The target is glycerol dehydratase from Thermoanaerobacteraceae; the sequence used may be only one domain of it.

Target sequence: MSKDEIKKPVVLIYCDTIEGTNIYLKKICEGLEEEGVPFQIQQVEKVEDSVEVLAQNASRNSNLGIGIGVLKNGDCALLQRRLPPNLPIQTLRGEKYDPNLYRNIGINAARLAKNLPLVFA

Starting design, a 70-residue minibinder: NMSPEEWAEFLDGIELFLKGIAPVKDPKKLEKVKKAAETGDRDLVFKVVKEVVKDASKEALEILDRMEAQ

Predicted structure:
């Protein structure tokens, strides 16, 4: 019956390609795991919009309202559905790769889920 | 001119901001924001929020500016 289909509250991470975003996903997931918050990664087959829109779509589909978008070029965005549309809490551009910043995205996504103050790196 | 639904969403975003992004726990500061929110005046809410979070991080202040620009 459909009652057993109650969706678990998770942070949703949308990416254009799992393989191409692996180095970013690894660090983001480490941050989420360090804070102990469940997450799911989903590859989106049609990515025509900015990473911010990808993250916004993830936030809309998350029962926690928290979405992360990651593109193979390293662009990353964190959104909470409770903020105005297309207003990411954090963004990263791939041209400035710093693994600690991707880890920080995961940490803050988890802290949003736990209603804890964010930590900006 | 916000609908009641848009106003509620606006205040929910302000609440998130004051709990997580630029945390404020001082009851006096929170009461000032609550009184501003009760007026229904968006500009007043931002004025008061900026005052109560004036010492927040650069990142938090930038987010607040973008929220206001919406």

All structures and binding effects described here are computed predictions; none has been measured.

## Trial 1: Asp12Glu + Gly13Glu

The first template is the starting design, and both mutations fall in its first helix. Predicted affinity is far lower for Asp12Glu + Gly13Glu, so the template stays. In the template, binder Asp12 forms a salt bridge with target Arg82, while Gly13 only grazes target Arg82 and Leu83. With both glutamates in place, the model finds no reliable placement for the binder. A likely factor is bulk, since both new side chains are larger, but the pair cannot show which one matters.

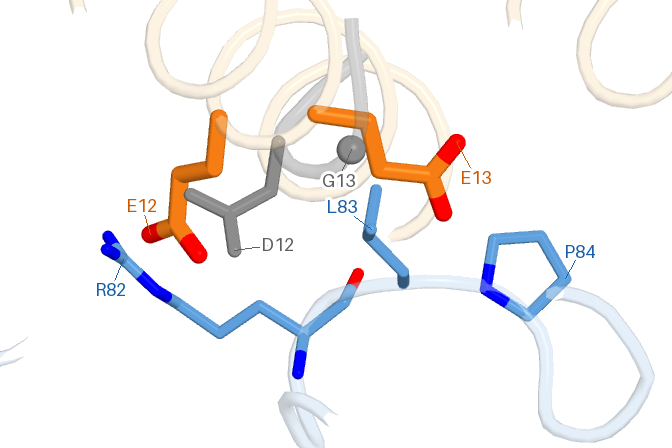
Asp12Glu + Gly13Glu near target Arg82, Leu83 and Pro84, with old side chains in gray, new ones in orange and target residues in blue. In every panel, a dashed line is a polar contact in that particular model; only those that persist from model to model count as bonds in the text.

## Trial 2: Lys19Glu + Ile21Phe

These two mutations sit near the end of helix 1. The double mutant is far inferior by the score, and the template is kept. Binder Lys19 has only a slight contact with target Pro117, whereas Ile21 rests against target Phe120. The variant's pose is too uncertain to say what replaces those contacts. One mutation reverses a charge and the other enlarges a buried-type side chain; either could contribute, and nothing here separates them.

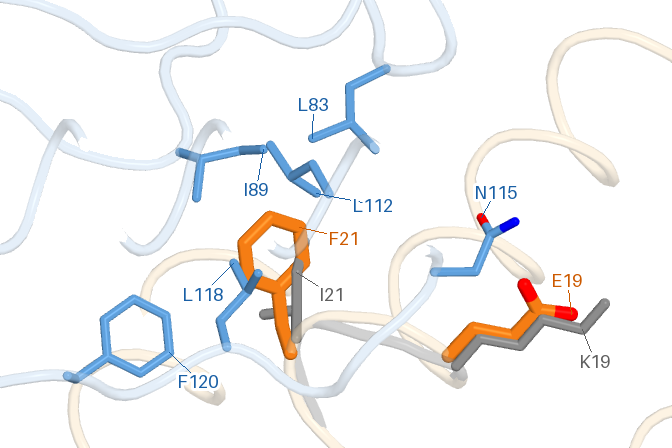
Lys19Glu + Ile21Phe, laid onto the earlier pose, near target Leu83, Ile89, Leu112, Asn115, Leu118 and Phe120.

## Trial 3: Ile63Thr

Position 63 lies in helix 4. Ile63Thr, tested alone, makes predicted binding far weaker, and the template does not change. Ile63 nestles against target Ile89 and Phe120, two hydrophobic residues. Threonine is smaller and carries a polar hydroxyl, so it probably offers this greasy patch less; the variant has no dependable pose in which to check.

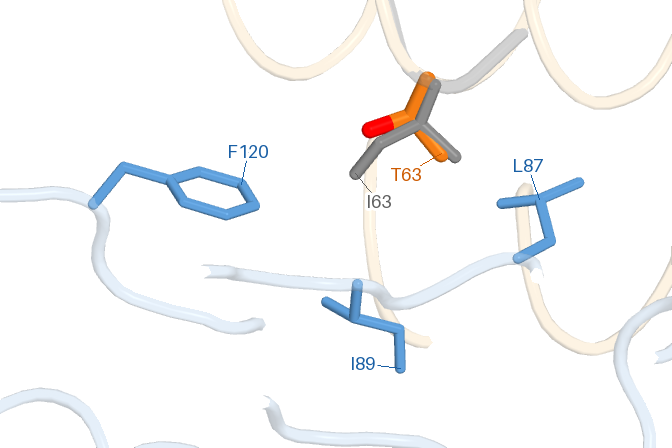
Ile63Thr, laid onto the earlier pose, near target Leu87, Ile89 and Phe120.

## Trial 4: Asp12Asn + Ile63Leu

One mutation is in helix 1, the other in helix 4. Asp12Asn + Ile63Leu ranks far worse in the predictions, leaving the template as it was. Asn12 keeps a hydrogen bond from its backbone to target Arg82, but the salt bridge is gone. Leu63 makes only light contact with target Leu83, Pro88 and Ile89, where Ile63 had packed against Ile89 and Phe120. Losing the negative charge opposite an arginine probably hurts, though the share owed to each mutation is unknown.

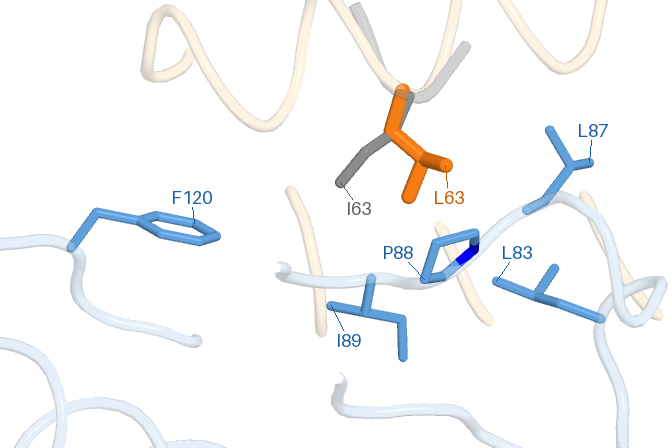
Ile63Leu from this double mutant, near target Leu83, Leu87, Pro88, Ile89 and Phe120.

## Trial 5: Asp12Glu

Here the helix 1 mutation from the first trial is tested by itself. Asp12Glu strongly underperforms the template in silico, and the template carries on. The salt bridge between binder Asp12 and target Arg82 is replaced by a faint touch from Glu12. Both side chains are negatively charged, so charge alone does not suffice; the extra length of glutamate presumably suits this spot poorly.

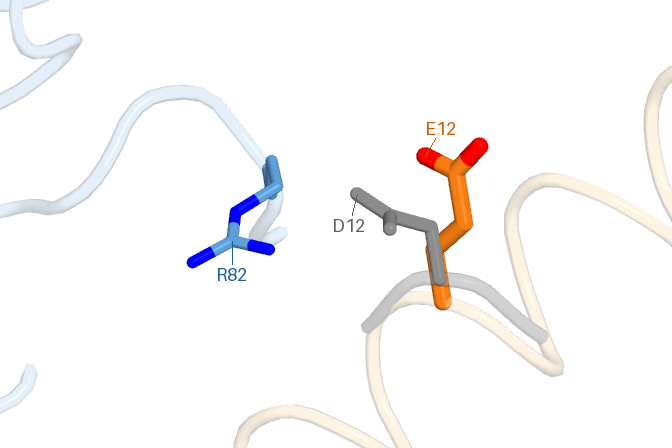
Asp12Glu beside target Arg82.

## Trial 6: Pro23Leu

Pro23 sits in the loop after helix 1. Replacing it with leucine gives a far lower predicted affinity, so proline remains in the template. Pro23 packs against target Pro117, and no trustworthy pose emerges for the leucine variant. Leucine is also hydrophobic, so lost greasiness is an unlikely cause; proline's rigidity may help hold the loop, but the contacts do not prove it.

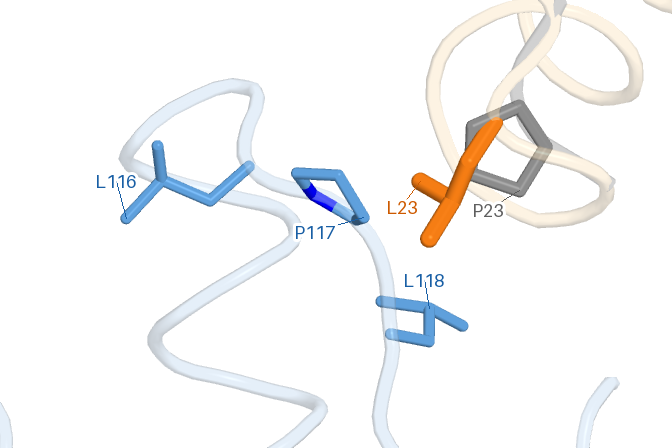
Pro23Leu, laid onto the earlier pose, near target Leu116, Pro117 and Leu118.

## Trial 7: Leu16Ala + Pro23Met

This trial pairs a helix 1 mutation with one in the following loop. Leu16Ala + Pro23Met is inferior by the score, and the template stands. Leu16 covers target Gln80, Arg82 and Leu83; Ala16 reaches only Arg82. Met23 packs on target Leu116 as well as Pro117, and binder Ile21, Met67 and Gln70 pick up new contacts with target Leu83, Pro84 and Pro85 respectively. Those gains evidently do not compensate in the prediction. The small alanine probably leaves a gap, but the pairing keeps the blame uncertain.

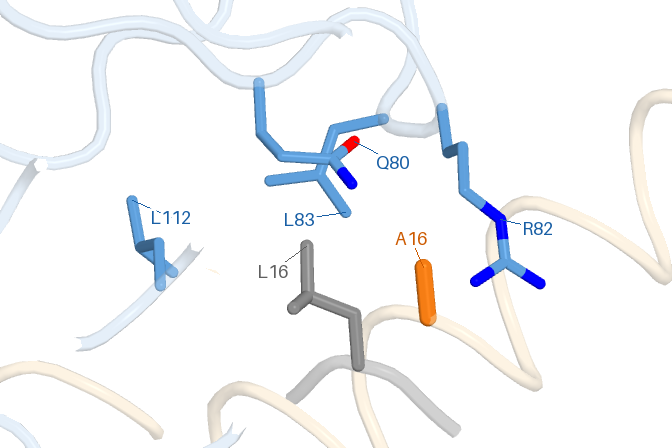
Leu16Ala from this double mutant, near target Gln80, Arg82, Leu83 and Leu112.

## Trial 8: Glu59Val

Glu59 is on helix 4, against target Phe120. With Glu59Val, predicted binding is weaker, and the template keeps its glutamate. Val59 still packs on the same phenylalanine, so the listed contacts do not explain the drop. They do show that a more hydrophobic side chain beside an aromatic ring is no guarantee of a better score.

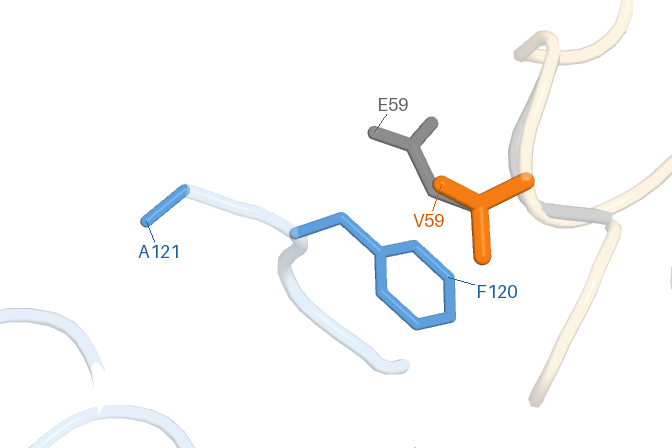
Glu59Val near target Phe120 and Ala121.

## Trial 9: Asp12Trp + Lys19Met

Both mutations are in helix 1, and both replace a charged residue with an uncharged one. Asp12Trp + Lys19Met ranks far worse by prediction, so neither is carried forward. The template's salt bridge from Asp12 to target Arg82 cannot be made by tryptophan, which has no negative charge and is much bulkier. That is a plausible main loss, but the binder is not confidently placed, and the contribution of Lys19Met, at a position with little contact, stays open.

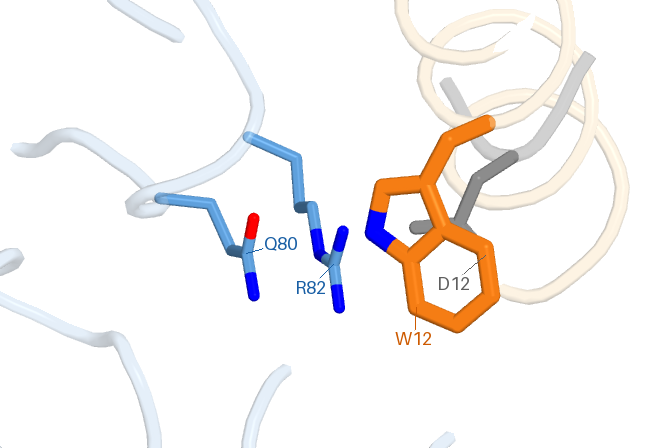
Asp12Trp from this double mutant, near target Gln80 and Arg82.

## Trial 10: Ile21Leu + Glu59Pro

The mutated residues, one on helix 1 and one on helix 4, both pack on target Phe120 in the template. Together, Ile21Leu + Glu59Pro sharply lower predicted affinity, and the template is retained. The modelled placement is unreliable, so the fate of those contacts is unclear. Proline tends to disrupt helices, which makes Glu59Pro a reasonable suspect, though Ile21Leu was never tested apart from it.

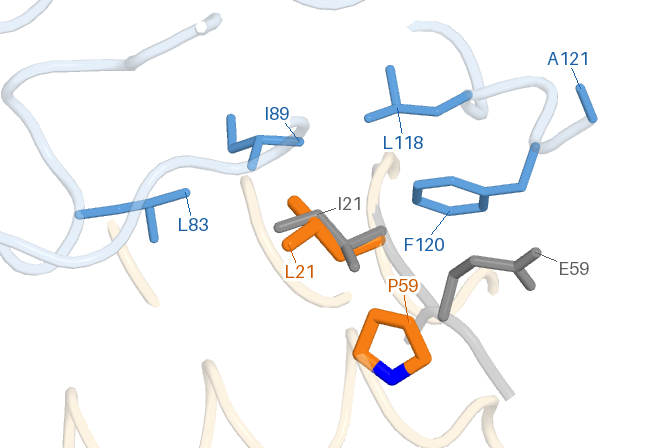
Ile21Leu + Glu59Pro near target Leu83, Ile89, Leu118, Phe120 and Ala121.

## Trial 11: Met67Phe

Met67 lies on helix 4, packed against target Leu83 and Leu87. Met67Phe outperforms the template in silico and becomes the new template. Phe67 keeps its contact with Leu87 and packs on target Pro84, while the contact with Leu83 is no longer listed. A flat aromatic ring often sits well against proline, which may account for the gain.

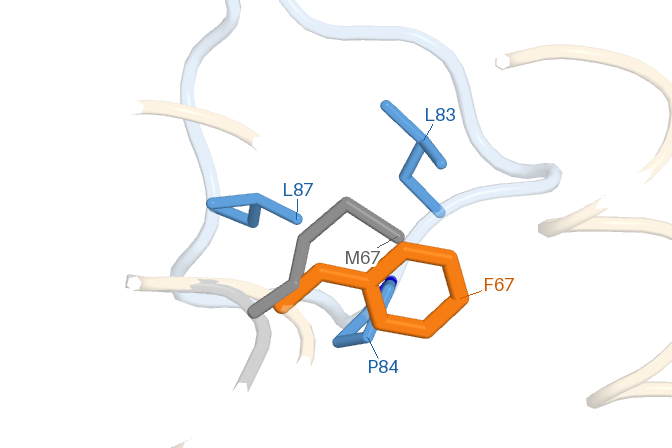
Met67Phe near target Leu83, Pro84 and Leu87.

## Trial 12: Asp43Lys

Asp43 is on helix 3, and this mutation reverses its charge. Asp43Lys leaves predicted affinity about the same, so the template, now carrying Phe67, is unchanged. Neither the aspartate nor the lysine has a steady contact with the target. A site this far from the interface would be expected to have little direct influence on binding.

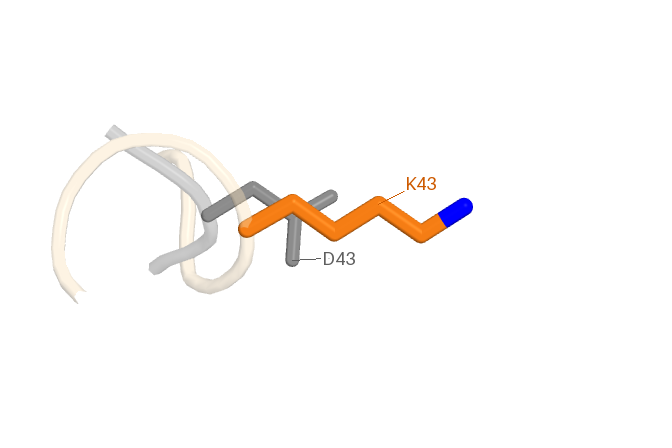
Asp43Lys, with no target residue close enough to be drawn.

## Trial 13: Asp12Glu

The mutation is the one from trial 5, now made in the Phe67 template. Asp12Glu is again far inferior by the score, and Asp12 stays. In this template, Asp12 forms a salt bridge with target Arg82 and its backbone hydrogen-bonds to the same residue. Glu12 merely brushes Arg82. The repeat supports the earlier inference: this position seems to need the shorter acid, not just a negative charge.

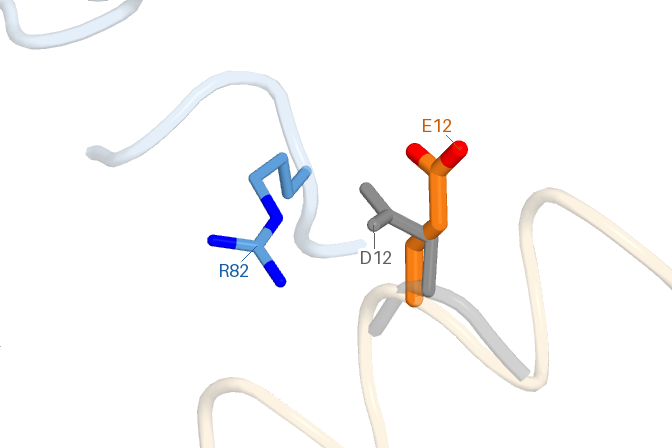
Asp12Glu in the Phe67 template, beside target Arg82.

## Trial 14: Glu15Thr + Leu16Ile

These neighbors are in helix 1. Glu15Thr + Leu16Ile gives weaker predicted binding, and the template holds. Glu15 forms a salt bridge with target Arg82, while Thr15 has no steady contact. Ile16 still packs on target Arg82 and Leu83 but loses Gln80. The missing charge at position 15 is a likely cost; the branched isoleucine may add to it, and the pair does not tell them apart.

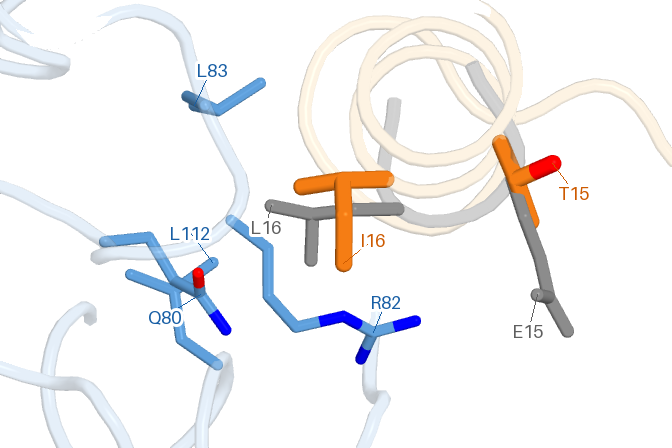
Glu15Thr + Leu16Ile near target Gln80, Arg82, Leu83 and Leu112.

## Trial 15: Lys19Arg

This mutation keeps the positive charge at position 19 of helix 1. Lys19Arg scores on a par with the template, which is therefore left alone. Where Lys19 only skims target Pro117, Arg19 packs on target Asn115 and hydrogen-bonds to it. It also brings a positive charge close to target Arg82. That repulsion may offset the new hydrogen bond, which would fit the flat result.

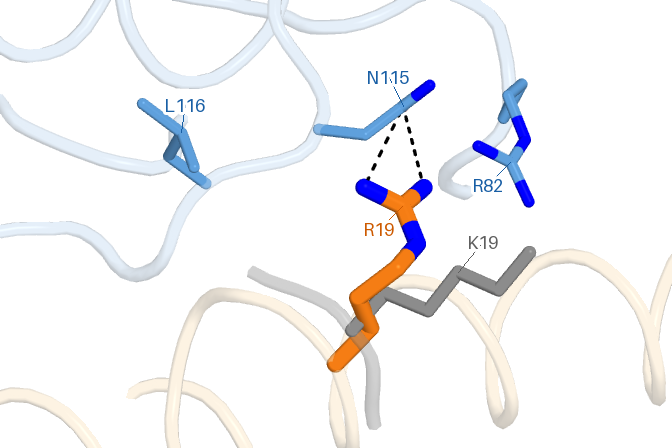
Lys19Arg near target Arg82, Asn115 and Leu116.

## Trial 16: Glu15Asp + Ile63Leu

Position 15 is on helix 1 and position 63 on helix 4. Predicted affinity is higher with Glu15Asp + Ile63Leu, and both enter the template. Asp15 preserves the salt bridge with target Arg82. Leu63 keeps its packing on target Leu87 and Ile89 but gives up Phe120, while binder Ile21 gains contact with target Leu118. These changes do not clearly explain the improvement, nor can it be assigned to either mutation. The retained charge and hydrophobic character are at least compatible with it.

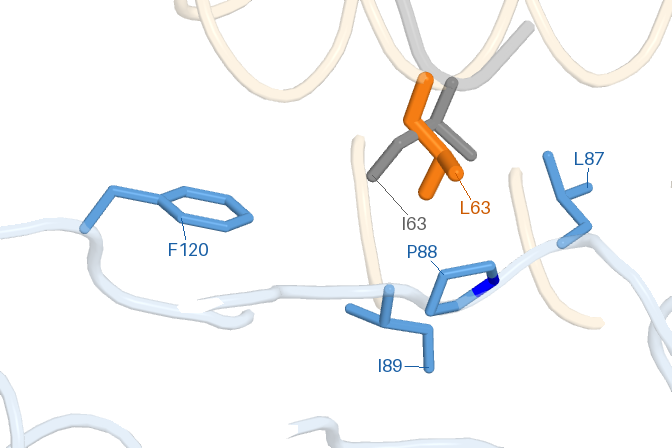
Ile63Leu from this double mutant, near target Leu87, Pro88, Ile89 and Phe120.

## Trial 17: Gly20Asn

Gly20 is near the end of helix 1, where its backbone hydrogen-bonds to the backbone of target Leu118. Gly20Asn is superior to the template by the score and is carried forward. The backbone hydrogen bond survives, and the new side chain packs on target Leu112 and Leu118, hydrogen-bonds to target Asn115, and hydrogen-bonds to the backbone of target Leu116. Nearby, binder Ile21 trades Leu118 for Phe120. A small polar side chain where glycine had none probably explains the gain.

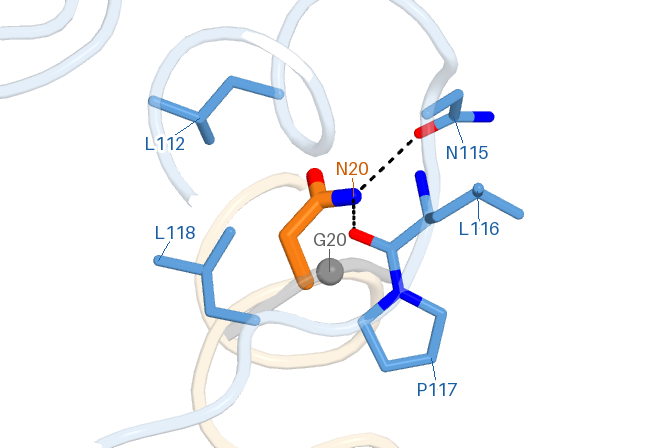
Gly20Asn near target Leu112, Asn115, Leu116, Pro117 and Leu118.

## The resulting design

The best design overall is the one from trial 17, combining Met67Phe, Glu15Asp, Ile63Leu and Gly20Asn. Its predicted affinity is far higher than the starting design's, and its interface is modelled with confidence.

Final design: NMSPEEWAEFLDGIDLFLKNIAPVKDPKKLEKVKKAAETGDRDLVFKVVKEVVKDASKEALELLDRFEAQ

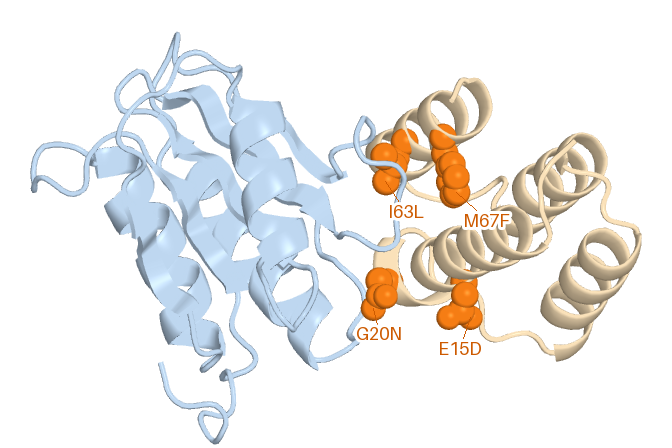
The whole final complex, with the target in pale blue, the binder in pale orange and the side chains that differ from the start as orange spheres.

## What this target wants from a binder

The predictions favor two acids facing target Arg82. Position 12 should stay aspartate: glutamate fails there twice on its own, and asparagine and tryptophan fail in pairs. Position 15 appears to want an acid too, with aspartate acceptable, though it was only tested in pairs.

Around these, hydrophobic side chains carry the contact. Leucine suits position 16; alanine and isoleucine there both belong to weaker pairs. Position 63 needs a greasy residue and not threonine, but leucine's value depends on context, since it appears in one poor pair and one good one. Phenylalanine is favored at position 67, against target Pro84 and Leu87. Ile21 is best left alone, as both replacements come in poor pairs.

Position 20 rewards a small polar side chain that can hydrogen-bond near target Asn115 and Leu116. Proline is the safest choice at 23, and glutamate at 59, where valine scores worse despite keeping its contact. Position 19 tolerates arginine without benefit, and position 43 offers little leverage. Above all, avoid removing the negative charge opposite Arg82 or lengthening the side chain at position 12.